Redesigning a nanobody against an SRPBCC domain, one round at a time

The target is an SRPBCC domain-containing protein, shown here as what may be a single domain of it. Proteins of this superfamily share a fold built around a deep pocket that often holds greasy ligands.

Target sequence: MTVISTTPDREKLEMTVVAEFDASVDQVWQVWEDPRKLEKWWGPPTWPATFTTFEFTEGGKAEYHMTGPEGEKAPGYWRFEAIEENRRIRLLDGFATEDGSPNDQMPNMVMEMTLDEAGGKTKMTTVTKFNSLEELEQLLEMGMDEGMTLAMGQIDDLL

The site considered here combines two kinds of surface. One is oily, with Trp47, Pro69, Phe95, Met106, Pro107, Met142 and Leu150. The other is acidic, with Glu70, Glu72, Glu141 and Glu146. The binder is a nanobody, a single antibody domain that reaches its target mostly through three loops, CDR1, CDR2 and CDR3.

Starting nanobody: EVQLVESGGGLVQAGGSLGLSCSASGLDFKYYAMGWYRQAPGKQREFVARIDAFNETYYADTVKGRFTISRDNAKNTVYLQMNSLKPEDTAVYYCSSDRLYIEEYWGQGTLVTVSS

Folding the sequences together gives this model.
């Protein structure tokens, strides 16, 4: 089982997802740094991502959209805040307008992913920080934790 | 049991207007994105419009400026106002719902016929 826990913390306004892979840190890192691999897991199985911009460096941006079964588009963006190779990524995660720019009408979140070697496996910890309790509750009730679990479950096929 | 029930379909002349509605039950409506899709005879189902839980709206290029999606969370209902209708808008229109693209439900559809 790839995802081993999903834990909301309403005081810290955080959600922590822990996943474990029978793979090296280097292999798991590649599913984040290579946009061709990232496209195969970032998004639930029925709504795969396409990254149209991917500047994998501190201060860089990513622009993507998820495509639904009948051609629907759901645009999103990242802004990379910290990248420590094979160890840590912190990024701003948000919804975009059709032109790829941030949509101020929708919430954004900070996501911090870390990788640790654990007993010959790699543990990937993803902490999402929300801007308010109201947004945390809304996004969890909308199924964000279930969506992240489904998406991360696709990573094993890339390792 | 989740049910989505469309209504408002019918026959309308080209250039006319028609309003569709979809009543949802068995789900916590305010957390769901709602959408309209359509399928003409012999064609694949295509996206028409979507309104998410944040009230952001999205439209297929073929209907932009002519169709308006809206929702009323107190009535668990999503609407599609269709103006400037064309014969190519003739289709069965389906209501859909999902939570962040993962939990999908579909209605049975309502027929819209636009005559020349």
């Amino acid at each position: 089982m790839t995802v081993i826990s999903t834990t909301p913390d309403r005081e810290k306004l955080e959600m922590t997802v822990v996943a474990e892979f029978d793979a090296s840190v280097d292999q798991v890192w590649q599913v984040w740094e290579d946009p061709r691999k990232l496209e195969k897991w970032w998004g639930p199985p029925t709504w795969p991502a396409t990254f149209t911009t991917f500047e994998f460096t501190e201060g860089g941006k990513a622009e993507y959209h998820m495509t639904g079964p009948e051609g629907e588009k759901a645009p999103g963006y990242w802004r990379f805040e910290a990248i420590e190779e094979n160890r840590r990524i912190r990024l701003l995660d948000g919804f975009a307008t059709e032109d790829g720019s941030p949509n101020d009408q929708m919430p954004n979140m900070v996501m911090e992913m870390t990788l640790d070697e654990a007993g010959g496996k790699t543990k990937m910890t993803t902490v999402t920080k929300f801007n308010s309790l109201e947004e945390l509750e809304q996004l969890l009730e909308m199924g964000m934790d279930e969506g992240m679990t489904l998406a991360m479950g696709q990573i094993d096929d890339l390792l | 049991e989740v049910q989505l029930v469309e209504s408002g379909g019918g026959l309308v002349q080209a250039g006319g207007s028609l309003g569709l509605s979809c009543s949802a039950s068995g789900l916590d409506f305010k957390y769901y994105a709602m959408g309209w899709y359509r399928q003409a005879p012999g064609k694949q189902r295509e996206f028409v419009a979507r309104i998410d839980a944040f009230n952001e709206t999205y439209y297929a290029d073929t209907v932009k400026g002519r169709f308006t999606i809206s929702r009323d969370n107190a009535k668990n209902t999503v609407y599609l106002q269709m103006n400037s209708l064309k014969p190519e808008d003739t289709a069965v229109y389906y209501c859909s719902s999902d939570r962040l693209y993962i939990e999908e439900y579909w209605g049975q559809g309502t027929l819209v016929t636009v005559s020349s």

Residues are numbered sequentially along each chain as shown. The structures and the effect of each substitution are inferred from how a structure prediction model scores the interface; nothing here is measured, and whether any of these designs binds is unknown. The model cannot place the starting nanobody on the target with confidence, so its early contacts are unknown. Each round modifies the current lead, which changes only when a variant is predicted to beat it.

1. Q: What do p.Asp52Glu and p.Tyr58Trp do together in CDR2? The first lengthens an acidic side chain and the second swaps one aromatic for a larger one. Neither old residue has a contact that can be trusted. A: The pair is predicted to be neutral, and the lead stays as it is. The new residues have no reliable placement either, which fits how conservative both changes are: charge and aromaticity are kept.

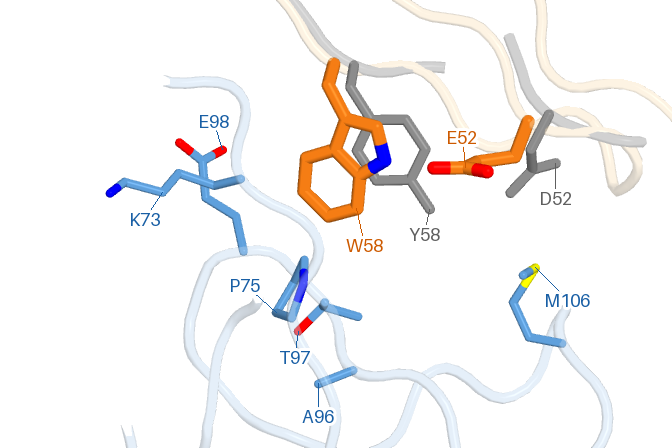
Close-up of p.Asp52Glu and p.Tyr58Trp near target residues Lys73, Pro75, Glu98 and Met106, with the old side chains gray, the new ones orange and the target blue. In every panel, a dashed line is a polar contact in that particular model; the description keeps to bonds found in a majority of the models.

2. Q: How does the lead respond to p.Tyr31His in CDR1 with p.Tyr101Leu in CDR3? Both tyrosines still lack a dependable position on the target. A: Predicted binding is weaker, and the substitutions are dropped. With no trustworthy pose before or after, the contacts cannot say why; losing two tyrosines, which can both pack and hydrogen-bond, may contribute.

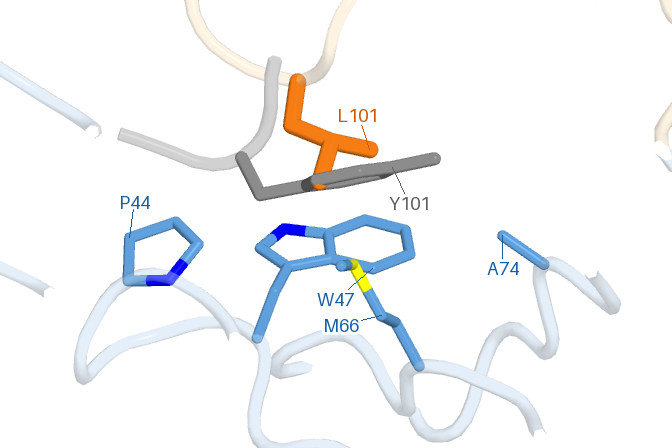
Close-up of p.Tyr101Leu near target residues Pro44, Trp47, Met66 and Ala74.

3. Q: Can two subtle trims be afforded, p.Tyr31Phe in CDR1 and p.Leu100Val in CDR3? One removes a hydroxyl and the other shortens an oily side chain, and the contacts of both old residues remain unresolved. A: This pair is expected to hurt, so the lead is kept. The model still gives no reliable contacts, and the cause stays open.

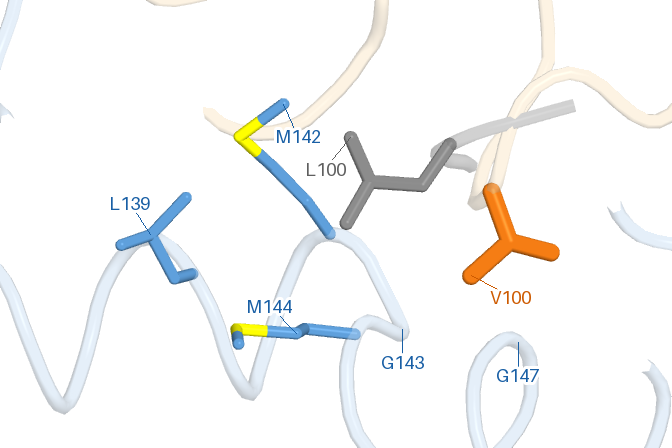
Close-up of p.Leu100Val near target residues Leu139, Met142, Gly143, Met144 and Gly147.

4. Q: What follows from p.Asp52Asn and p.Tyr58Trp in CDR2 plus p.Arg99Ser in CDR3? The set removes one negative and one positive charge, again from positions without a confident contact. A: It is predicted to be deleterious, and nothing is carried forward. No dependable pose appears. Losing the positive charge of Arg99 near an acidic surface is a plausible cause, but the three changes cannot be separated.

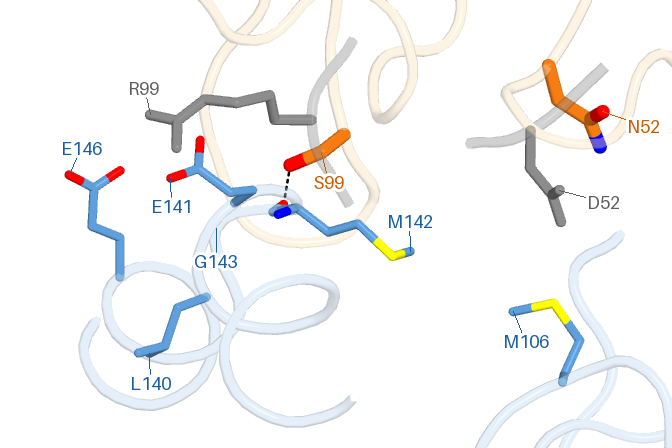
Close-up of p.Asp52Asn and p.Arg99Ser near target residues Met106, Glu141, Met142, Gly143 and Glu146.

5. Q: What if neighbouring CDR3 residues change in kind, with p.Arg99Lys keeping the positive charge and p.Leu100Met keeping the oily character? The old residues have no settled contacts. A: Predicted binding is stronger, and both substitutions enter the lead. A confident pose now appears. Lys99 hydrogen-bonds to the backbone of Glu141 and packs against Met142, while Met100 lies against Met142, Gly143 and Met144. These side chains suit an acidic and oily patch, although the contacts do not show why they outdo the similar Arg and Leu.

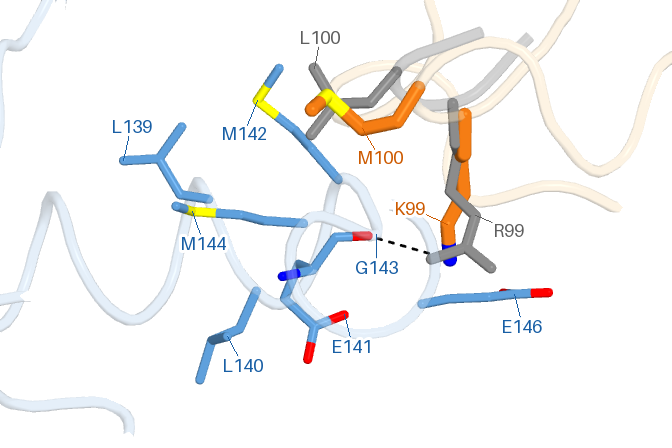
Close-up of p.Arg99Lys and p.Leu100Met near target residues Glu141, Met142, Gly143, Met144 and Glu146.

6. Q: What do p.Tyr31Lys in CDR1 and p.Tyr59Trp in CDR2 change? In the lead, Tyr31 packs against Gln138, Glu141 and Met142 of the target, and Tyr59 only grazes Glu98. A: The pair is predicted to be strongly deleterious, and the lead stands. The confident pose disappears. Lysine has no aromatic ring to cover Met142, a likely part of the loss, though Tyr59 changed too.

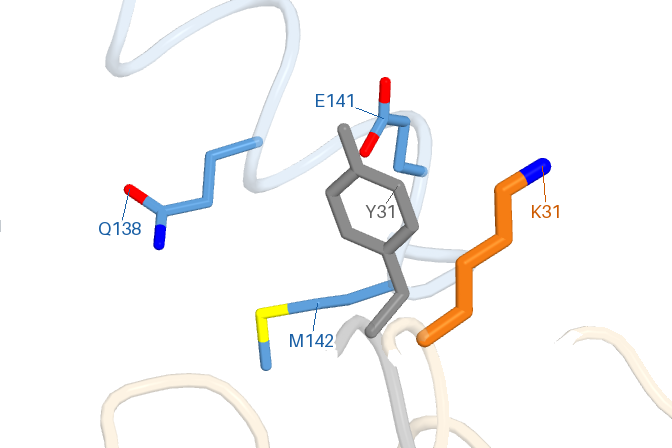
Close-up of p.Tyr31Lys near target residues Gln138, Glu141 and Met142.

7. Q: How does p.Glu56Arg in CDR2 fare alongside p.Ile102Val in CDR3? Glu56 hydrogen-bonds to Asn103 and packs on Met106, while Ile102 rests against Glu146 and Leu150. A: Predicted binding is much stronger, and both changes join the lead. The nanobody shifts on the target. Arg56 still covers Met106, and Val102 keeps Glu146 but loses Leu150. Elsewhere, Arg50 forms a salt bridge with Glu72 and packs on it, the hydrogen bond of Tyr37 moves from Glu72 to Glu70, and Asp28 no longer sits close to Glu141. Better charge matching with an acidic surface is the likely reason, but the two substitutions are not separated.

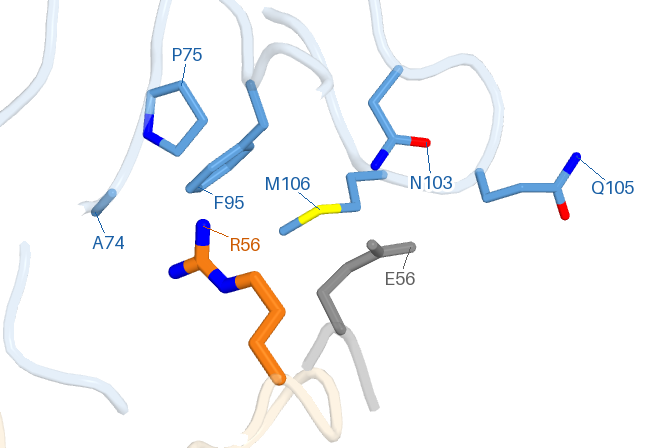
Close-up of p.Glu56Arg near target residues Phe95, Asn103, Gln105 and Met106.

8. Q: Is the tip of CDR3 sensitive to p.Met100Val and p.Tyr101Met? Met100 now packs on Trp47; Tyr101 packs on Trp47, Pro69 and Glu72 and hydrogen-bonds to Glu72. A: The model calls this pair neutral, so the lead is unchanged. Val100 makes only marginal contact with Pro44, Met142, Gly143 and Gly147, and Met101 moves to Thr46. The listed contacts look poorer, and they do not explain why the prediction holds steady.

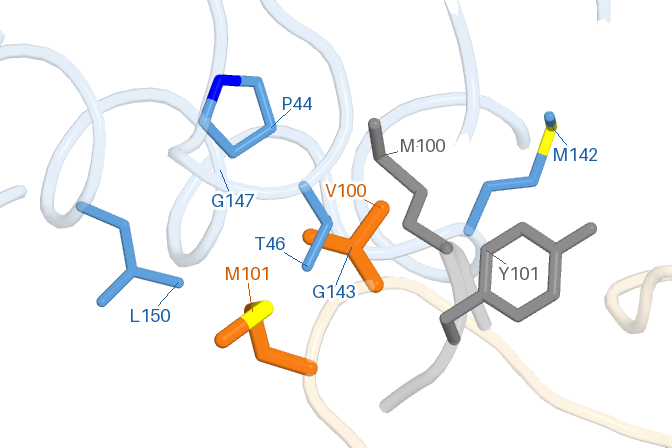
Close-up of p.Met100Val and p.Tyr101Met, with the old binder laid onto the new pose, near target residues Pro44, Thr46, Met142 and Gly143.

9. Q: What happens with p.Tyr31Asn in CDR1 and p.Tyr101Phe in CDR3? Tyr31 covers Gln138, Glu141 and Met142; Tyr101 has the Trp47, Pro69 and Glu72 contacts just described. A: Predicted binding is much weaker, and the pair is set aside. No confident placement survives. Asparagine is small and polar, so it probably cannot replace the aromatic packing of Tyr31, but the share due to Phe101 is unknown.

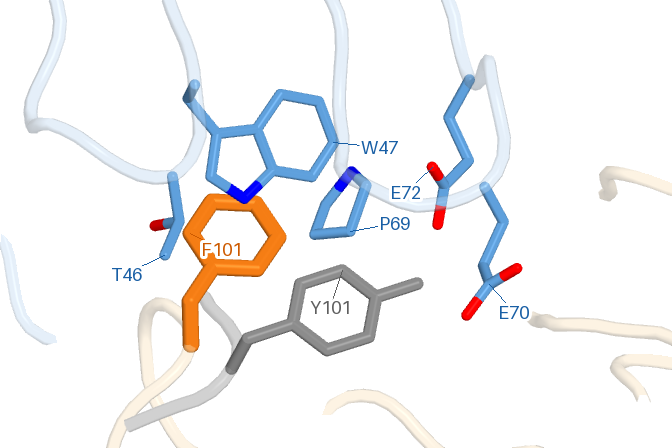
Close-up of p.Tyr101Phe, with the variant laid onto the earlier design's pose, near target residues Thr46, Trp47, Pro69, Glu70 and Glu72.

10. Q: Does p.Tyr58Leu in CDR2 sit well with p.Tyr101Phe in CDR3? Tyr58 packs on Glu72, the same target residue that Tyr101 packs on and hydrogen-bonds to. A: The combination is expected to hurt badly, and the lead remains. The pose is lost again. Both replacements are purely oily and cannot hydrogen-bond through their side chains, a poor match for Glu72, though neither can be blamed alone.

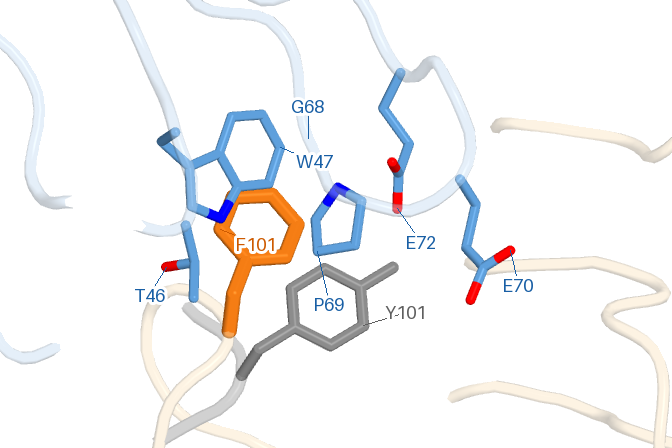
Close-up of p.Tyr101Phe, with the variant laid onto the earlier design's pose, near target residues Trp47, Pro69, Glu70 and Glu72.

11. Q: What is the effect of p.Phe54Met in CDR2 with p.Lys99Tyr in CDR3? Phe54 packs against Phe95, Met106, Pro107, Gln138 and Met142. Lys99 packs on Glu141 and Met142, forms a salt bridge with Glu141 and hydrogen-bonds to its backbone. A: A large loss is predicted, and neither change is kept. The model no longer finds a confident pose. Tyrosine cannot supply the positive charge that pairs with Glu141, a probable contributor, with the effect of Met54 unresolved.

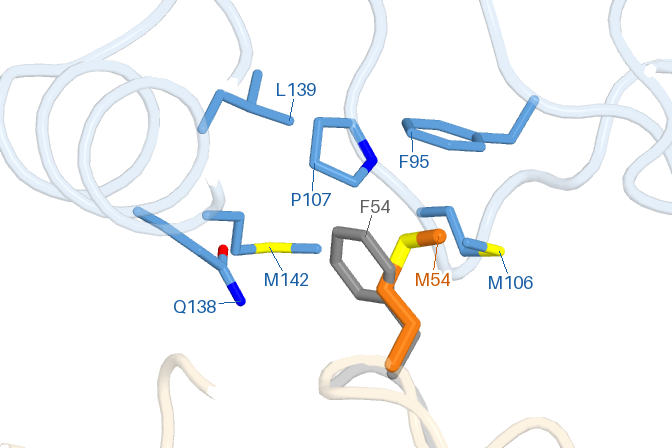
Close-up of p.Phe54Met, with the variant laid onto the earlier design's pose, near target residues Phe95, Met106, Pro107, Gln138 and Met142.

12. Q: Can charged residues stand in for two tyrosines, through p.Tyr31Arg in CDR1 and p.Tyr101Asp in CDR3? Tyr31 lies on Gln138, Glu141 and Met142, and Tyr101 on Trp47, Pro69 and Glu72. A: Together they are predicted to be severely deleterious, so the lead is retained. Reliable contacts vanish. Asp101 would bring a negative charge towards Glu72, a likely source of repulsion, while Arg31 gives up an aromatic ring.

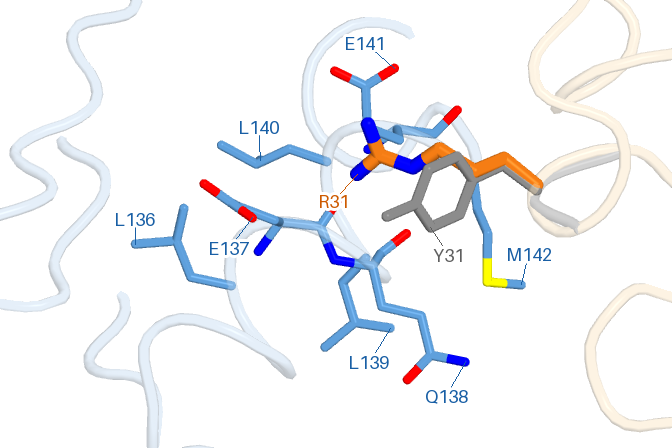
Close-up of p.Tyr31Arg, with the variant laid onto the earlier design's pose, near target residues Glu137, Gln138, Glu141 and Met142.

13. Q: What do p.Arg56Val and p.Tyr58Gln do within CDR2? Arg56 packs on Met106 and Tyr58 on Glu72. A: Predicted binding is weaker, and the lead holds. Val56 still covers Met106, and Gln58 turns to Lys73, but the whole nanobody shifts. Arg50 loses its salt bridge and packing with Glu72, Tyr37 switches its hydrogen bond from Glu70 to Glu72 and packs there, and Asp28 again comes close to the like-charged Glu141. Less favorable charge pairing probably explains the drop.

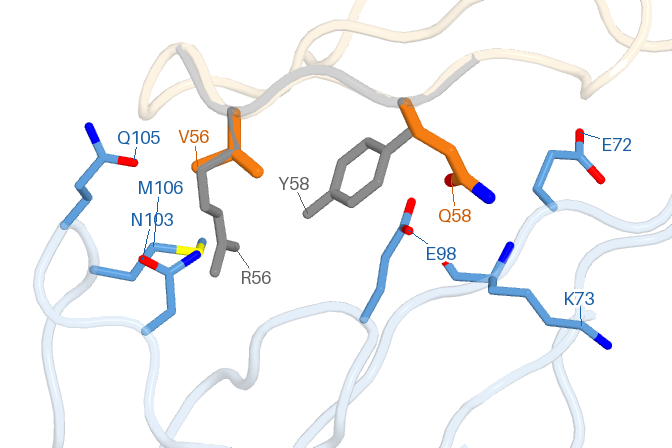
Close-up of p.Arg56Val and p.Tyr58Gln, with the old binder laid onto the new pose, near target residues Glu72, Lys73, Asn103 and Met106.

14. Q: How are p.Phe54Tyr in CDR2 and p.Tyr101Gln in CDR3 received? Phe54 fills the oily area of Phe95, Met106, Pro107, Gln138 and Met142; Tyr101 holds Trp47, Pro69 and Glu72. A: No real change is predicted, and the lead stays. Tyr54 keeps most of the old packing, exchanging Phe95 for Leu139, whereas Gln101 retains only Pro69. The preserved aromatic ring at position 54 may be what steadies the design.

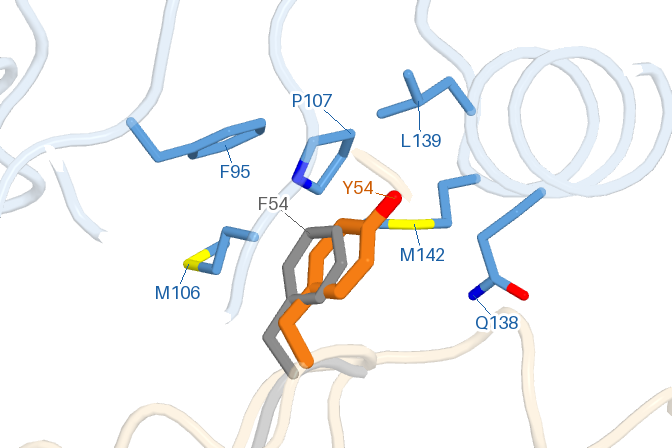
Close-up of p.Phe54Tyr near target residues Phe95, Met106, Pro107, Gln138, Leu139 and Met142.

15. Q: What comes of p.Phe54Thr in CDR2 with p.Lys99Tyr and p.Val102Asn in CDR3? Phe54 and Lys99 have the contacts described above, and Val102 packs on Glu146. A: Predicted binding falls sharply, and all three are discarded. No confident pose remains. Threonine is too small to fill the space of Phe54, and the charge of Lys99 is gone as well, so the damage likely has more than one source.

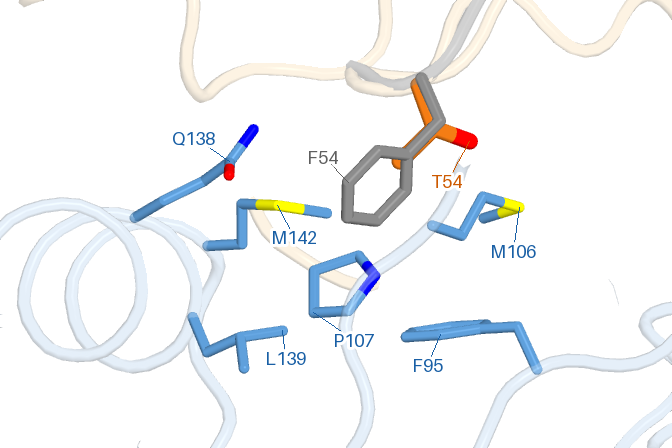
Close-up of p.Phe54Thr, with the variant laid onto the earlier design's pose, near target residues Phe95, Met106, Pro107, Gln138 and Met142.

16. Q: What do p.Asp28Thr in CDR1, p.Tyr58His in CDR2 and p.Val102Ile in CDR3 bring? Asp28 has no steady contact, Tyr58 packs on Glu72, and Val102 packs on Glu146. A: The trio is predicted to be highly beneficial, and all three changes are carried forward. His58 hydrogen-bonds to the backbone of Glu70 and packs on Glu70, Gly71 and Glu72. Ile102 reaches Leu150 as well as Glu146, and Thr28 still touches nothing steadily. Met100 gains a backbone hydrogen bond to Thr46 and packing on Gly143, Tyr101 adds Thr46, and Arg50 stops packing on Glu72. The fuller set of contacts probably drives the gain, with no single substitution isolated.

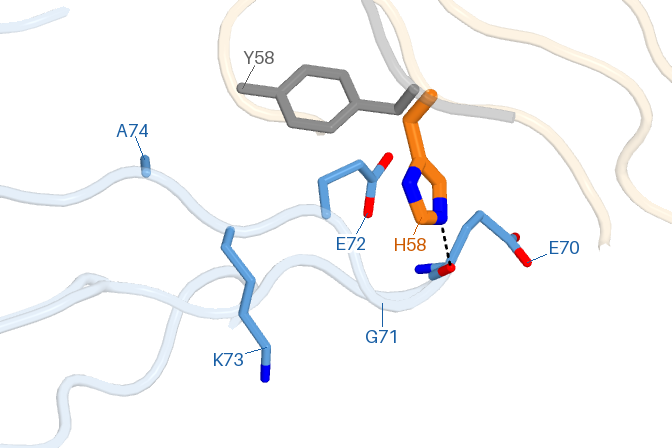
Close-up of p.Tyr58His near target residues Glu70, Gly71, Glu72 and Lys73.

17. Q: Do p.Arg50Lys and p.His58Tyr suit CDR2? Arg50 forms a salt bridge with Glu72, and His58 has the Glu70, Gly71 and Glu72 contacts just gained. A: Predicted binding is weaker, and the lead is kept. Lys50 preserves the salt bridge and adds packing on Glu72, but Tyr58 touches only Glu72. Tyr101 gains Pro44, while Lys99 loses its salt bridge with Glu141 and Met100 loses both Pro44 and its backbone hydrogen bond to Thr46. The lost polar contacts likely outweigh what Lys50 keeps.

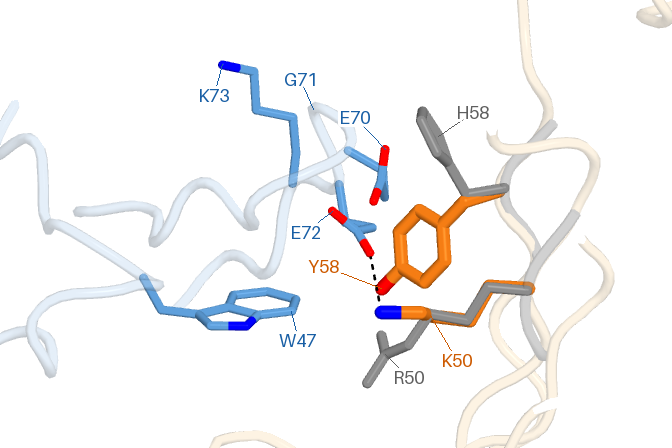
Close-up of p.Arg50Lys and p.His58Tyr near target residues Trp47, Glu70, Gly71 and Glu72.

18. Q: What if p.Arg50Val in CDR2 is paired with p.Tyr101His in CDR3? Arg50 still bridges to Glu72, and Tyr101 packs on Thr46, Trp47, Pro69 and Glu72 and hydrogen-bonds to Glu72. A: This is predicted to be strongly deleterious, and the lead stands. The confident pose is gone. Valine carries no charge to pair with Glu72, a likely part of the cause, though His101 may share it.

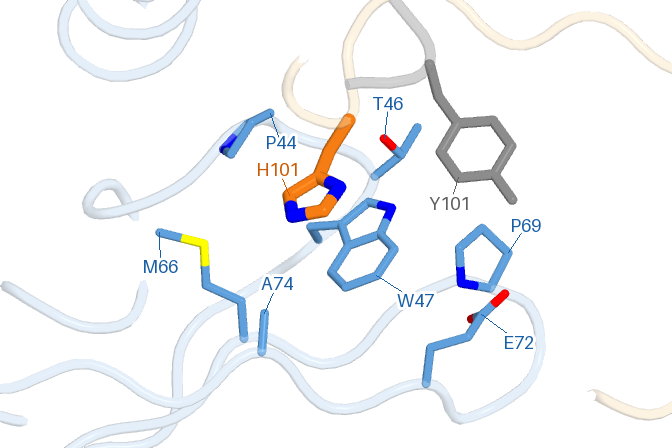
Close-up of p.Tyr101His near target residues Thr46, Trp47, Pro69 and Glu72.

The best design overall is the lead from round 16, predicted to bind far more strongly than the start. It differs by p.Asp28Thr, p.Glu56Arg, p.Tyr58His, p.Arg99Lys and p.Leu100Met; position 102 is back to its original isoleucine.

Final nanobody: EVQLVESGGGLVQAGGSLGLSCSASGLTFKYYAMGWYRQAPGKQREFVARIDAFNRTHYADTVKGRFTISRDNAKNTVYLQMNSLKPEDTAVYYCSSDKMYIEEYWGQGTLVTVSS

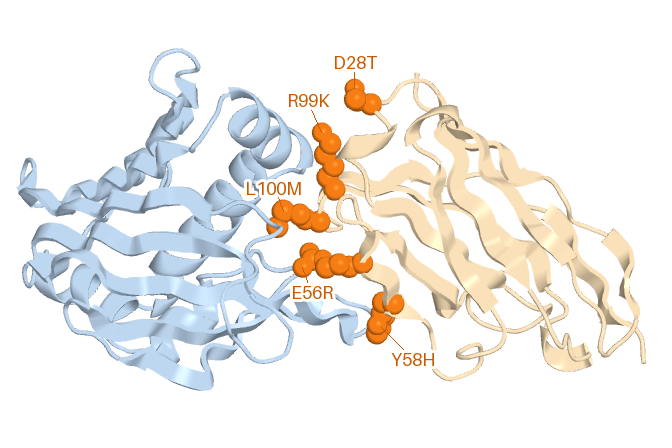
The whole final complex, with the target pale blue, the binder pale orange and the side chains that differ from the start shown as orange spheres.

What does this target want from a binder? The predictions favor an aromatic residue at 54 to cover Phe95, Met106, Pro107 and Met142: Tyr is tolerated there, while Met and Thr appear only in failing combinations. They also favor Tyr31 over Gln138, Glu141 and Met142, since every replacement tried, even Phe, comes out weaker, always with a partner change.

Positive charge suits the acidic side. Arg50 pairs with Glu72 and Lys99 with Glu141, and uncharged replacements at either position occur only in weaker variants. Arg56 packs on Met106 and seems preferable to Glu or Val. His58, which reaches Glu70, looks better than Tyr, though other changes came with it each time.

In CDR3, an oily residue fits at 100, and isoleucine at 102 spans Glu146 and Leu150. Position 101 is harder to read: Tyr makes the richest contacts and Met or Gln pass in company, yet Phe, Asp and His coincide with large predicted losses. Best avoided are added negative charge facing the glutamates and small or polar side chains over the oily patch. One blemish remains in the final model, where the binder's Glu103 sits close to the target's Glu146.